The target is a CdiI immunity protein domain-containing protein from Ancalomicrobiaceae: MKIPPYFQRASEGFYQGALEYGGHTVEDCVGFGVGSVPQSQCPTLLEWLDFLIASPPEVVAEAWSSLRCEYDWEDPEFIRDILRQMRELCAHRVATGGGGMPG

The starting design is a 93-residue minibinder: MSKKEMIERAVEIARREMRRLGMENPNLDNFIRFGILRAVMEAKGPEEVEEVAREFLEKHSYNYENFIKKFGKEKVEELVREVVEAIIRIMRQ

The site combines a target helix bearing D28, F32 and S36 with a loop running from G13 to H24. Binder helix 2 lies across both, while helix 4 reaches target S36 through Q39. All structures and binding effects here are predictions, not measurements.

Each step modifies the parent sequence, the best design so far. Substituted residues always belong to the binder, and their contact partners to the target.

The first step is F34→Y, in helix 2, where phenylalanine nestles among target Y15, H24, D28, C29 and F32. The variant underperforms in silico and is dropped. Tyrosine hydrogen-bonds to the G13 backbone and reaches A18 but leaves Y15, D28 and C29, suggesting that accommodating the hydroxyl displaces the ring.

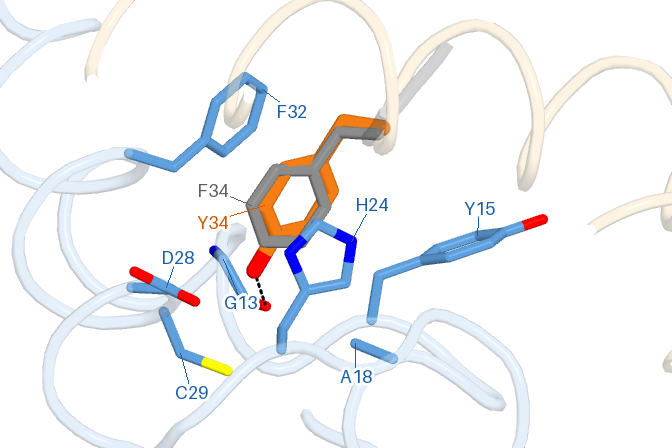
F34→Y, with the old side chain in gray, the new in orange, and target residues including G13, H24 and F32 in blue. Throughout, dashed lines are the polar contacts of just the one model drawn; some don't hold up in repeat predictions, and the text doesn't count them.

Next come N27→P in helix 2, N63→L in helix 4 and K73→S in helix 5. N27 touches target P102, N63 hydrogen-bonds to S36, and K73 has no stable partner. A predicted gain makes this the parent sequence. Proline meets G103, serine stays off the interface, and leucine lies against F32, G35 and S36. Added nonpolar packing may outweigh the lost hydrogen bond, though no substitution is isolated.

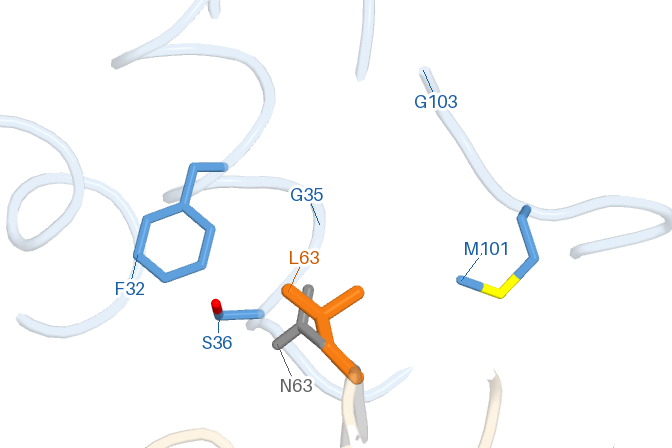
N63→L beside target F32, G35 and S36.

Step three combines I7→V, R38→E and L63→F. I7, in helix 1, touches target Y21; R38, in helix 2, contacts Y15 and forms a salt bridge with E70; L63 covers F32, G35 and S36. The predicted loss is large, and the parent sequence stays. No reliable complex emerges, so charge reversal at 38 and crowding at 63 are only possible causes.

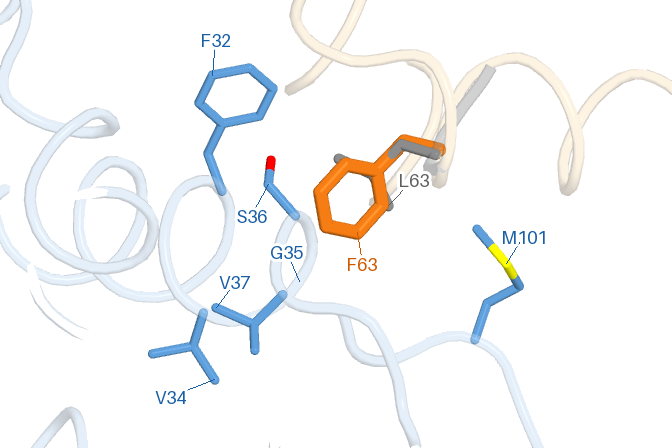
L63→F, overlaid on the parent pose, near target F32, G35 and S36.

F31→A, F34→L and R38→Q all alter helix 2, where both rings contact target F32 and the arginine pairs with E70. The set is predicted to be strongly deleterious and is discarded. The binder cannot be placed with confidence, plausibly because smaller side chains leave F32 poorly covered.

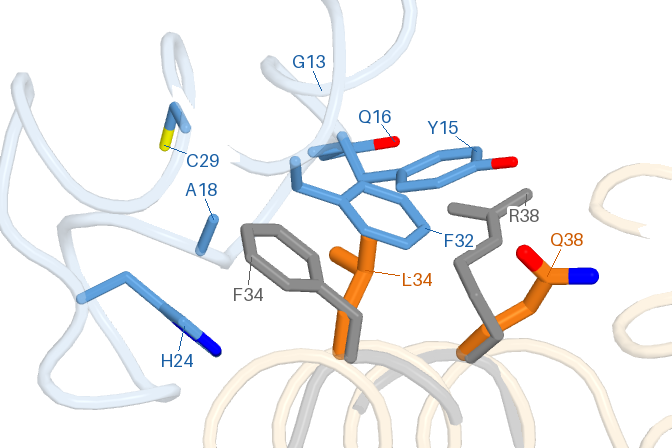
F34→L and R38→Q, overlaid on the parent pose, near target Y15, H24 and F32.

Step five makes N30→H, H60→I and L63→T. N30, in helix 2, hydrogen-bonds to the target's D28 backbone; loop residue H60 bonds to Y15 and S36 and, like L63, touches F32. This variant badly underperforms in silico and is set aside. Its placement is uncertain; histidine may miss the backbone bond, or the two β-branched residues may fit poorly around F32.

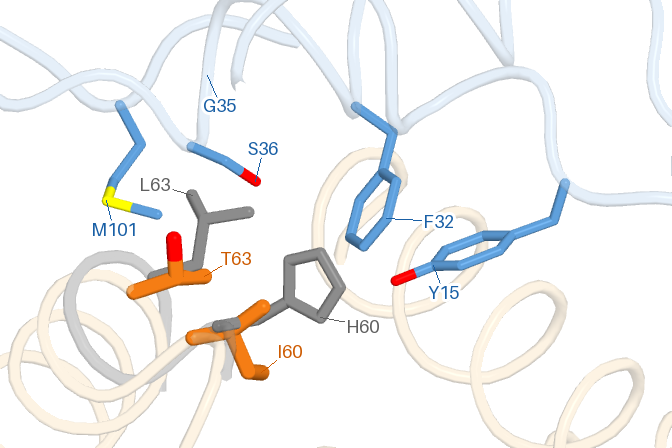
L63→T and H60→I, overlaid on the parent pose, near target Y15, F32 and S36.

N30→H appears again, now with L37→T and K59→F. Besides N30's bond to target D28, this involves L37 of helix 2, resting against G17, A18 and H24, and K59 of helix 3, paired with E12. A large predicted loss leaves the parent sequence unchanged. No dependable pose results. Lost nonpolar packing and a lost salt bridge could both contribute, and N30→H remains an untested suspect on its own.

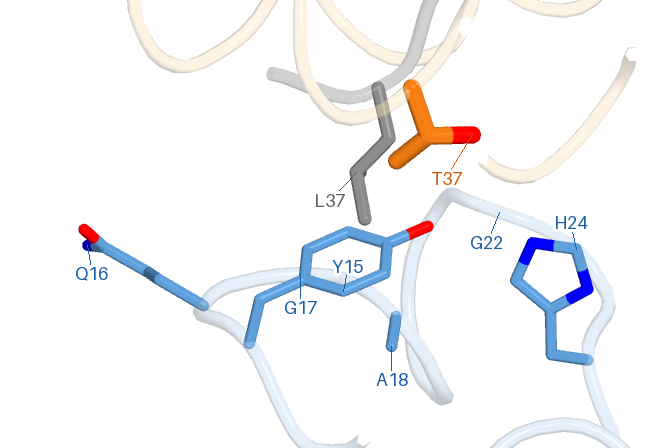
L37→T beside target G17, A18 and H24.

Step seven introduces F34→D, F56→R and Y62→F. F34 and helix 3's F56 both contact target F32, while Y62, in helix 4, lies along S36 to P38 and hydrogen-bonds to the Q39 backbone. The combination is predicted to be severely deleterious and is not kept. Without a credible complex the cause is conjecture, but charges replace two rings around F32, aspartate would face acidic D28, and position 62 loses its hydroxyl.

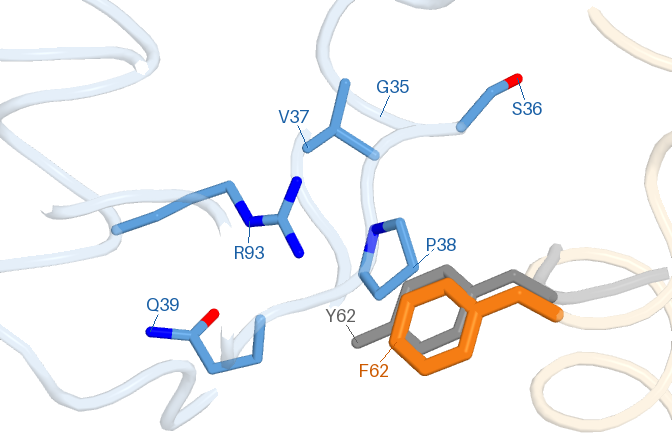
Y62→F, overlaid on the parent pose, near target V37, P38 and Q39.

Then come F31→Y, L63→Q and K70→A. F31 touches target F32, L63 touches F32, G35 and S36, and K70, in helix 4, has no lasting contact. The variant outperforms the parent sequence in silico and replaces it. Tyrosine retains F32, while glutamine gives it up and restores a hydrogen bond to S36. Elsewhere, binder F34 trades target Y15 for G13 and A18, binder L37 picks up Y15, and the R38 salt bridge and H60's bond to Y15 disappear. The gain may reflect this overall resettling.

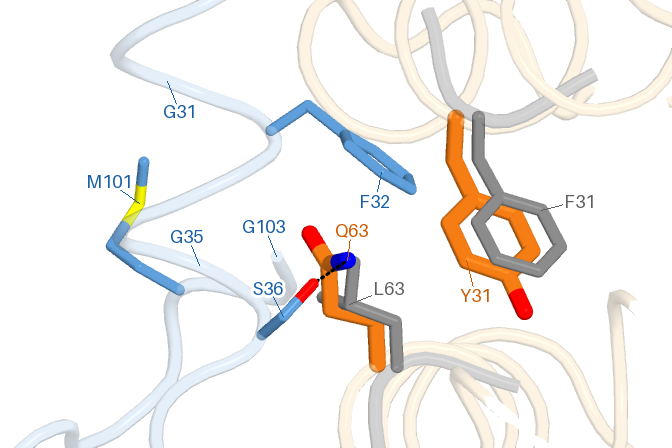
L63→Q and F31→Y beside target F32, G35 and S36.

Step nine tests F34→N, Q63→V and F67→H. F34 now spans target G13, A18, H24, D28, C29 and F32; Q63 bonds to S36; F67, in helix 4, touches P102. The result is a large predicted loss, and nothing carries forward. No clear binding mode appears, perhaps because small, polar asparagine cannot fill the ring's space and valine's side chain cannot hydrogen-bond.

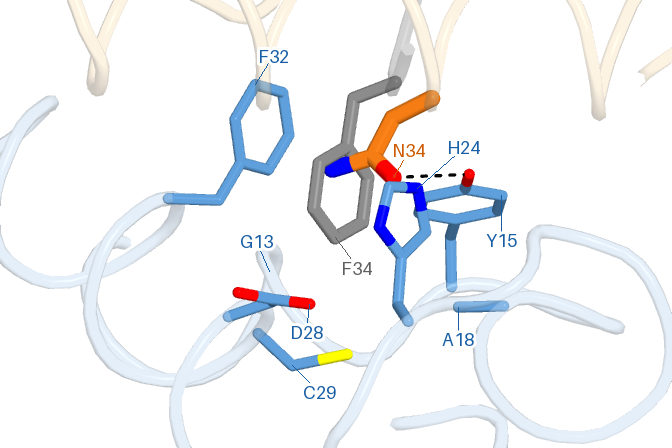
F34→N among target A18, H24, C29 and F32.

P27→V, Y31→R and F34→I change a proline touching target P102 and both helix 2 rings that meet F32. This variant underperforms by a wide margin in silico and is dropped. Its pose is unresolved. Aliphatic isoleucine may be a poor substitute for a flat ring, although the accompanying substitutions could also be responsible.

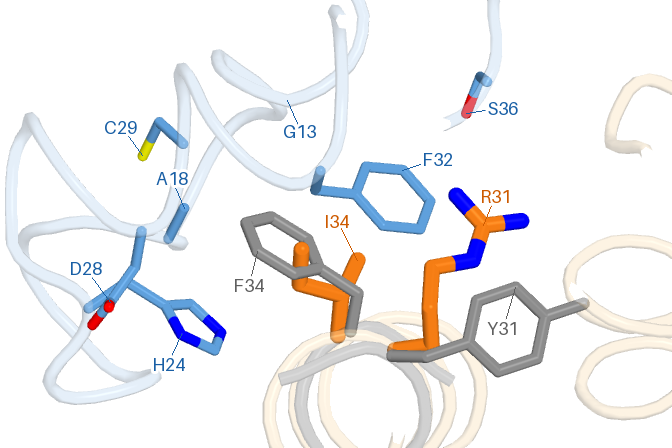
F34→I and Y31→R, overlaid on the parent pose, near target H24, F32 and S36.

Step eleven brings V11→T in helix 1, P27→D, and E50→R in helix 3. Only P27 has a steady partner, target P102. The set is predicted to be beneficial and enters the parent sequence. Aspartate just grazes G100 and P102, the other two remain off the interface, and binder I7 gains target G22. These small shifts do not clearly explain the result.

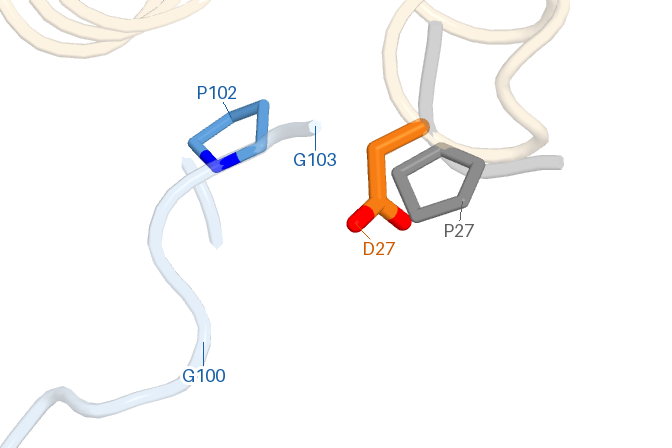
P27→D near target G100, P102 and G103.

K69→N changes a helix 4 residue with no persistent target contact. It is predicted to be neutral, so lysine stays. Binder R33 gains a hydrogen bond to the target's G22 backbone, but the asparagine finds no partner, which probably accounts for the indifference.

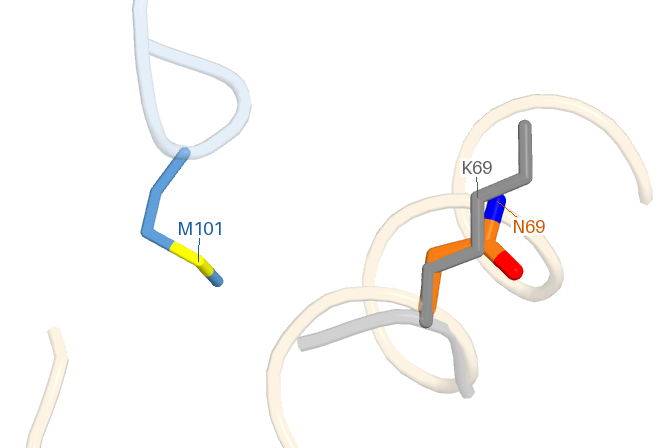
K69→N with target M101.

Step thirteen joins N25→Y, L37→Q and F56→Y. Loop residue N25 brushes target P102, L37 lies against Y15, G17 and A18, and F56 meets F32. A large predicted loss keeps the parent sequence in place. The complex is too uncertain to read, but adding polar groups at two nonpolar contacts could be costly, since they must shed water to pack.

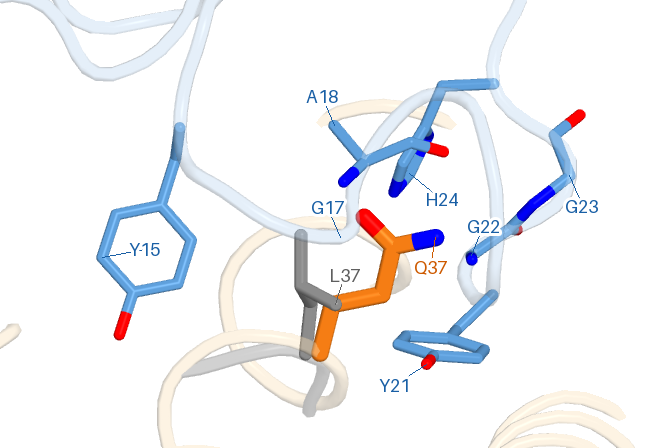
L37→Q, overlaid on the parent pose, near target Y15, G17 and A18.

R33→K, L37→P and Q63→M follow. R33, in helix 2, hydrogen-bonds to target H24 and the G23 backbone and pairs with D28; L37 contacts the loop around G17; Q63 bonds to S36. Together the substitutions are predicted to be highly deleterious, and none is retained. No trustworthy pose is found. Proline likely distorts the helix here, and lysine keeps the charge but lacks arginine's spread of hydrogen-bond donors.

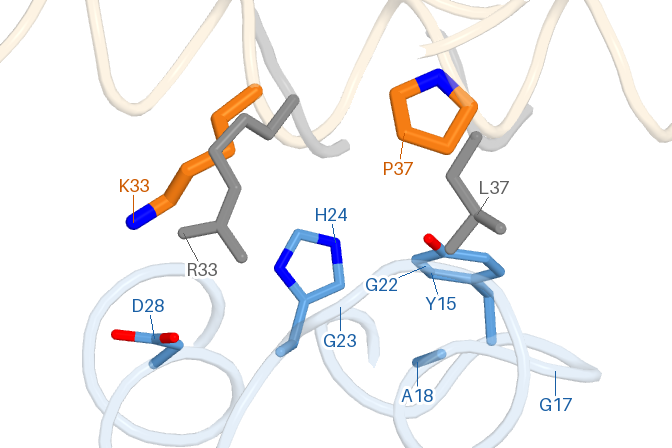
L37→P and R33→K beside target A18, G23, H24 and D28.

Step fifteen is H60→F, at a loop position that now touches only target F32. It yields a predicted gain and joins the parent sequence. Phenylalanine keeps F32 and adds E12 and S36. Histidine's earlier hydrogen bonds are already gone, so a larger, less polar ring probably adds packing at little cost.

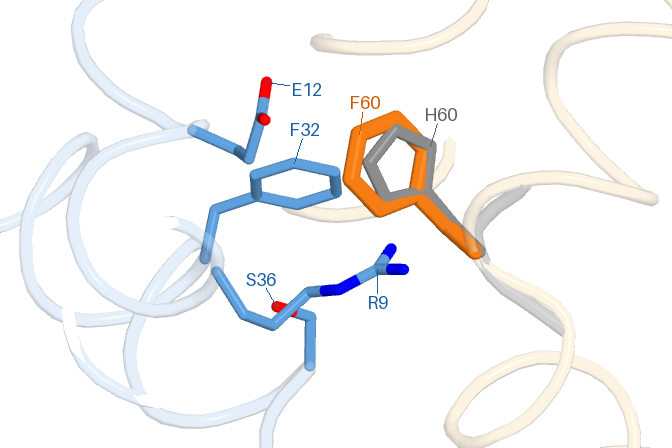
H60→F beside target E12, F32 and S36.

Step sixteen makes D27→E, E42→N and F60→H. D27 skims target M101, E42 in helix 2 touches and hydrogen-bonds to Y15, and F60 contacts E12, F32 and S36. The variant underperforms in silico and is not adopted. Positions 27 and 42 lose their partners, and histidine retains only F32. The previous step suggests that the reversion contributes, and losing Y15 may add to it.

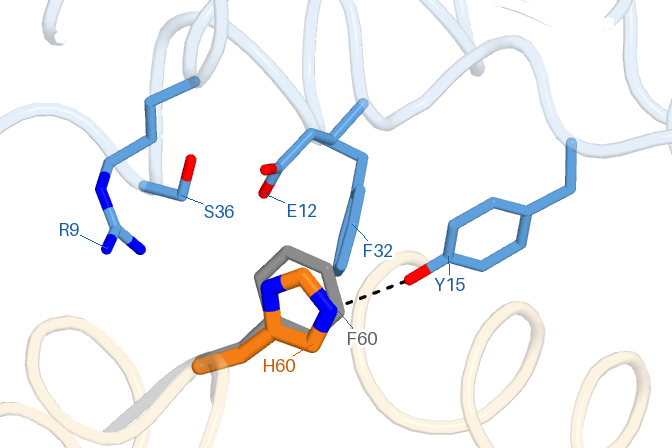
F60→H near target E12, Y15, F32 and S36.

The best design comes from step fifteen and far outperforms the start in silico. It carries V11→T, N27→D, F31→Y, E50→R, H60→F, N63→Q, K70→A and K73→S, and its interface is confidently predicted.

Its sequence is: MSKKEMIERATEIARREMRRLGMENPDLDNYIRFGILRAVMEAKGPEEVREVAREFLEKFSYQYENFIKAFGSEKVEELVREVVEAIIRIMRQ

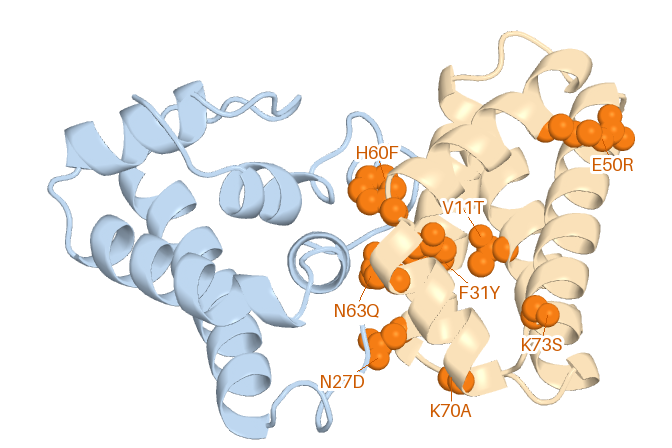
The final complex, with the target in pale blue, the binder in pale orange and side chains that differ from the start as orange spheres.

The predictions favor aromatic rings around target F32, supplied by binder Y31, F34, F56 and F60. Single substitutions give the firmest evidence: phenylalanine is preferred over tyrosine at 34 and over histidine at 60. Against the target's glycine-rich loop, the favored design places nonpolar I7, L37 and M41.

Polar contacts border this modelled core. Binder N30 and R33 hold target D28, binder R38 and K59 pair with target E12, binder E42 bonds to target Y15, and binder Y62 reaches the target's Q39 backbone. Position 63 accepts leucine or glutamine, and peripheral position 27 accepts proline or aspartate. Judging from combined substitutions, the predictions disfavor shrinking or charging the aromatic cluster, placing polar residues or proline at 37, and replacing N30, R33 or R38.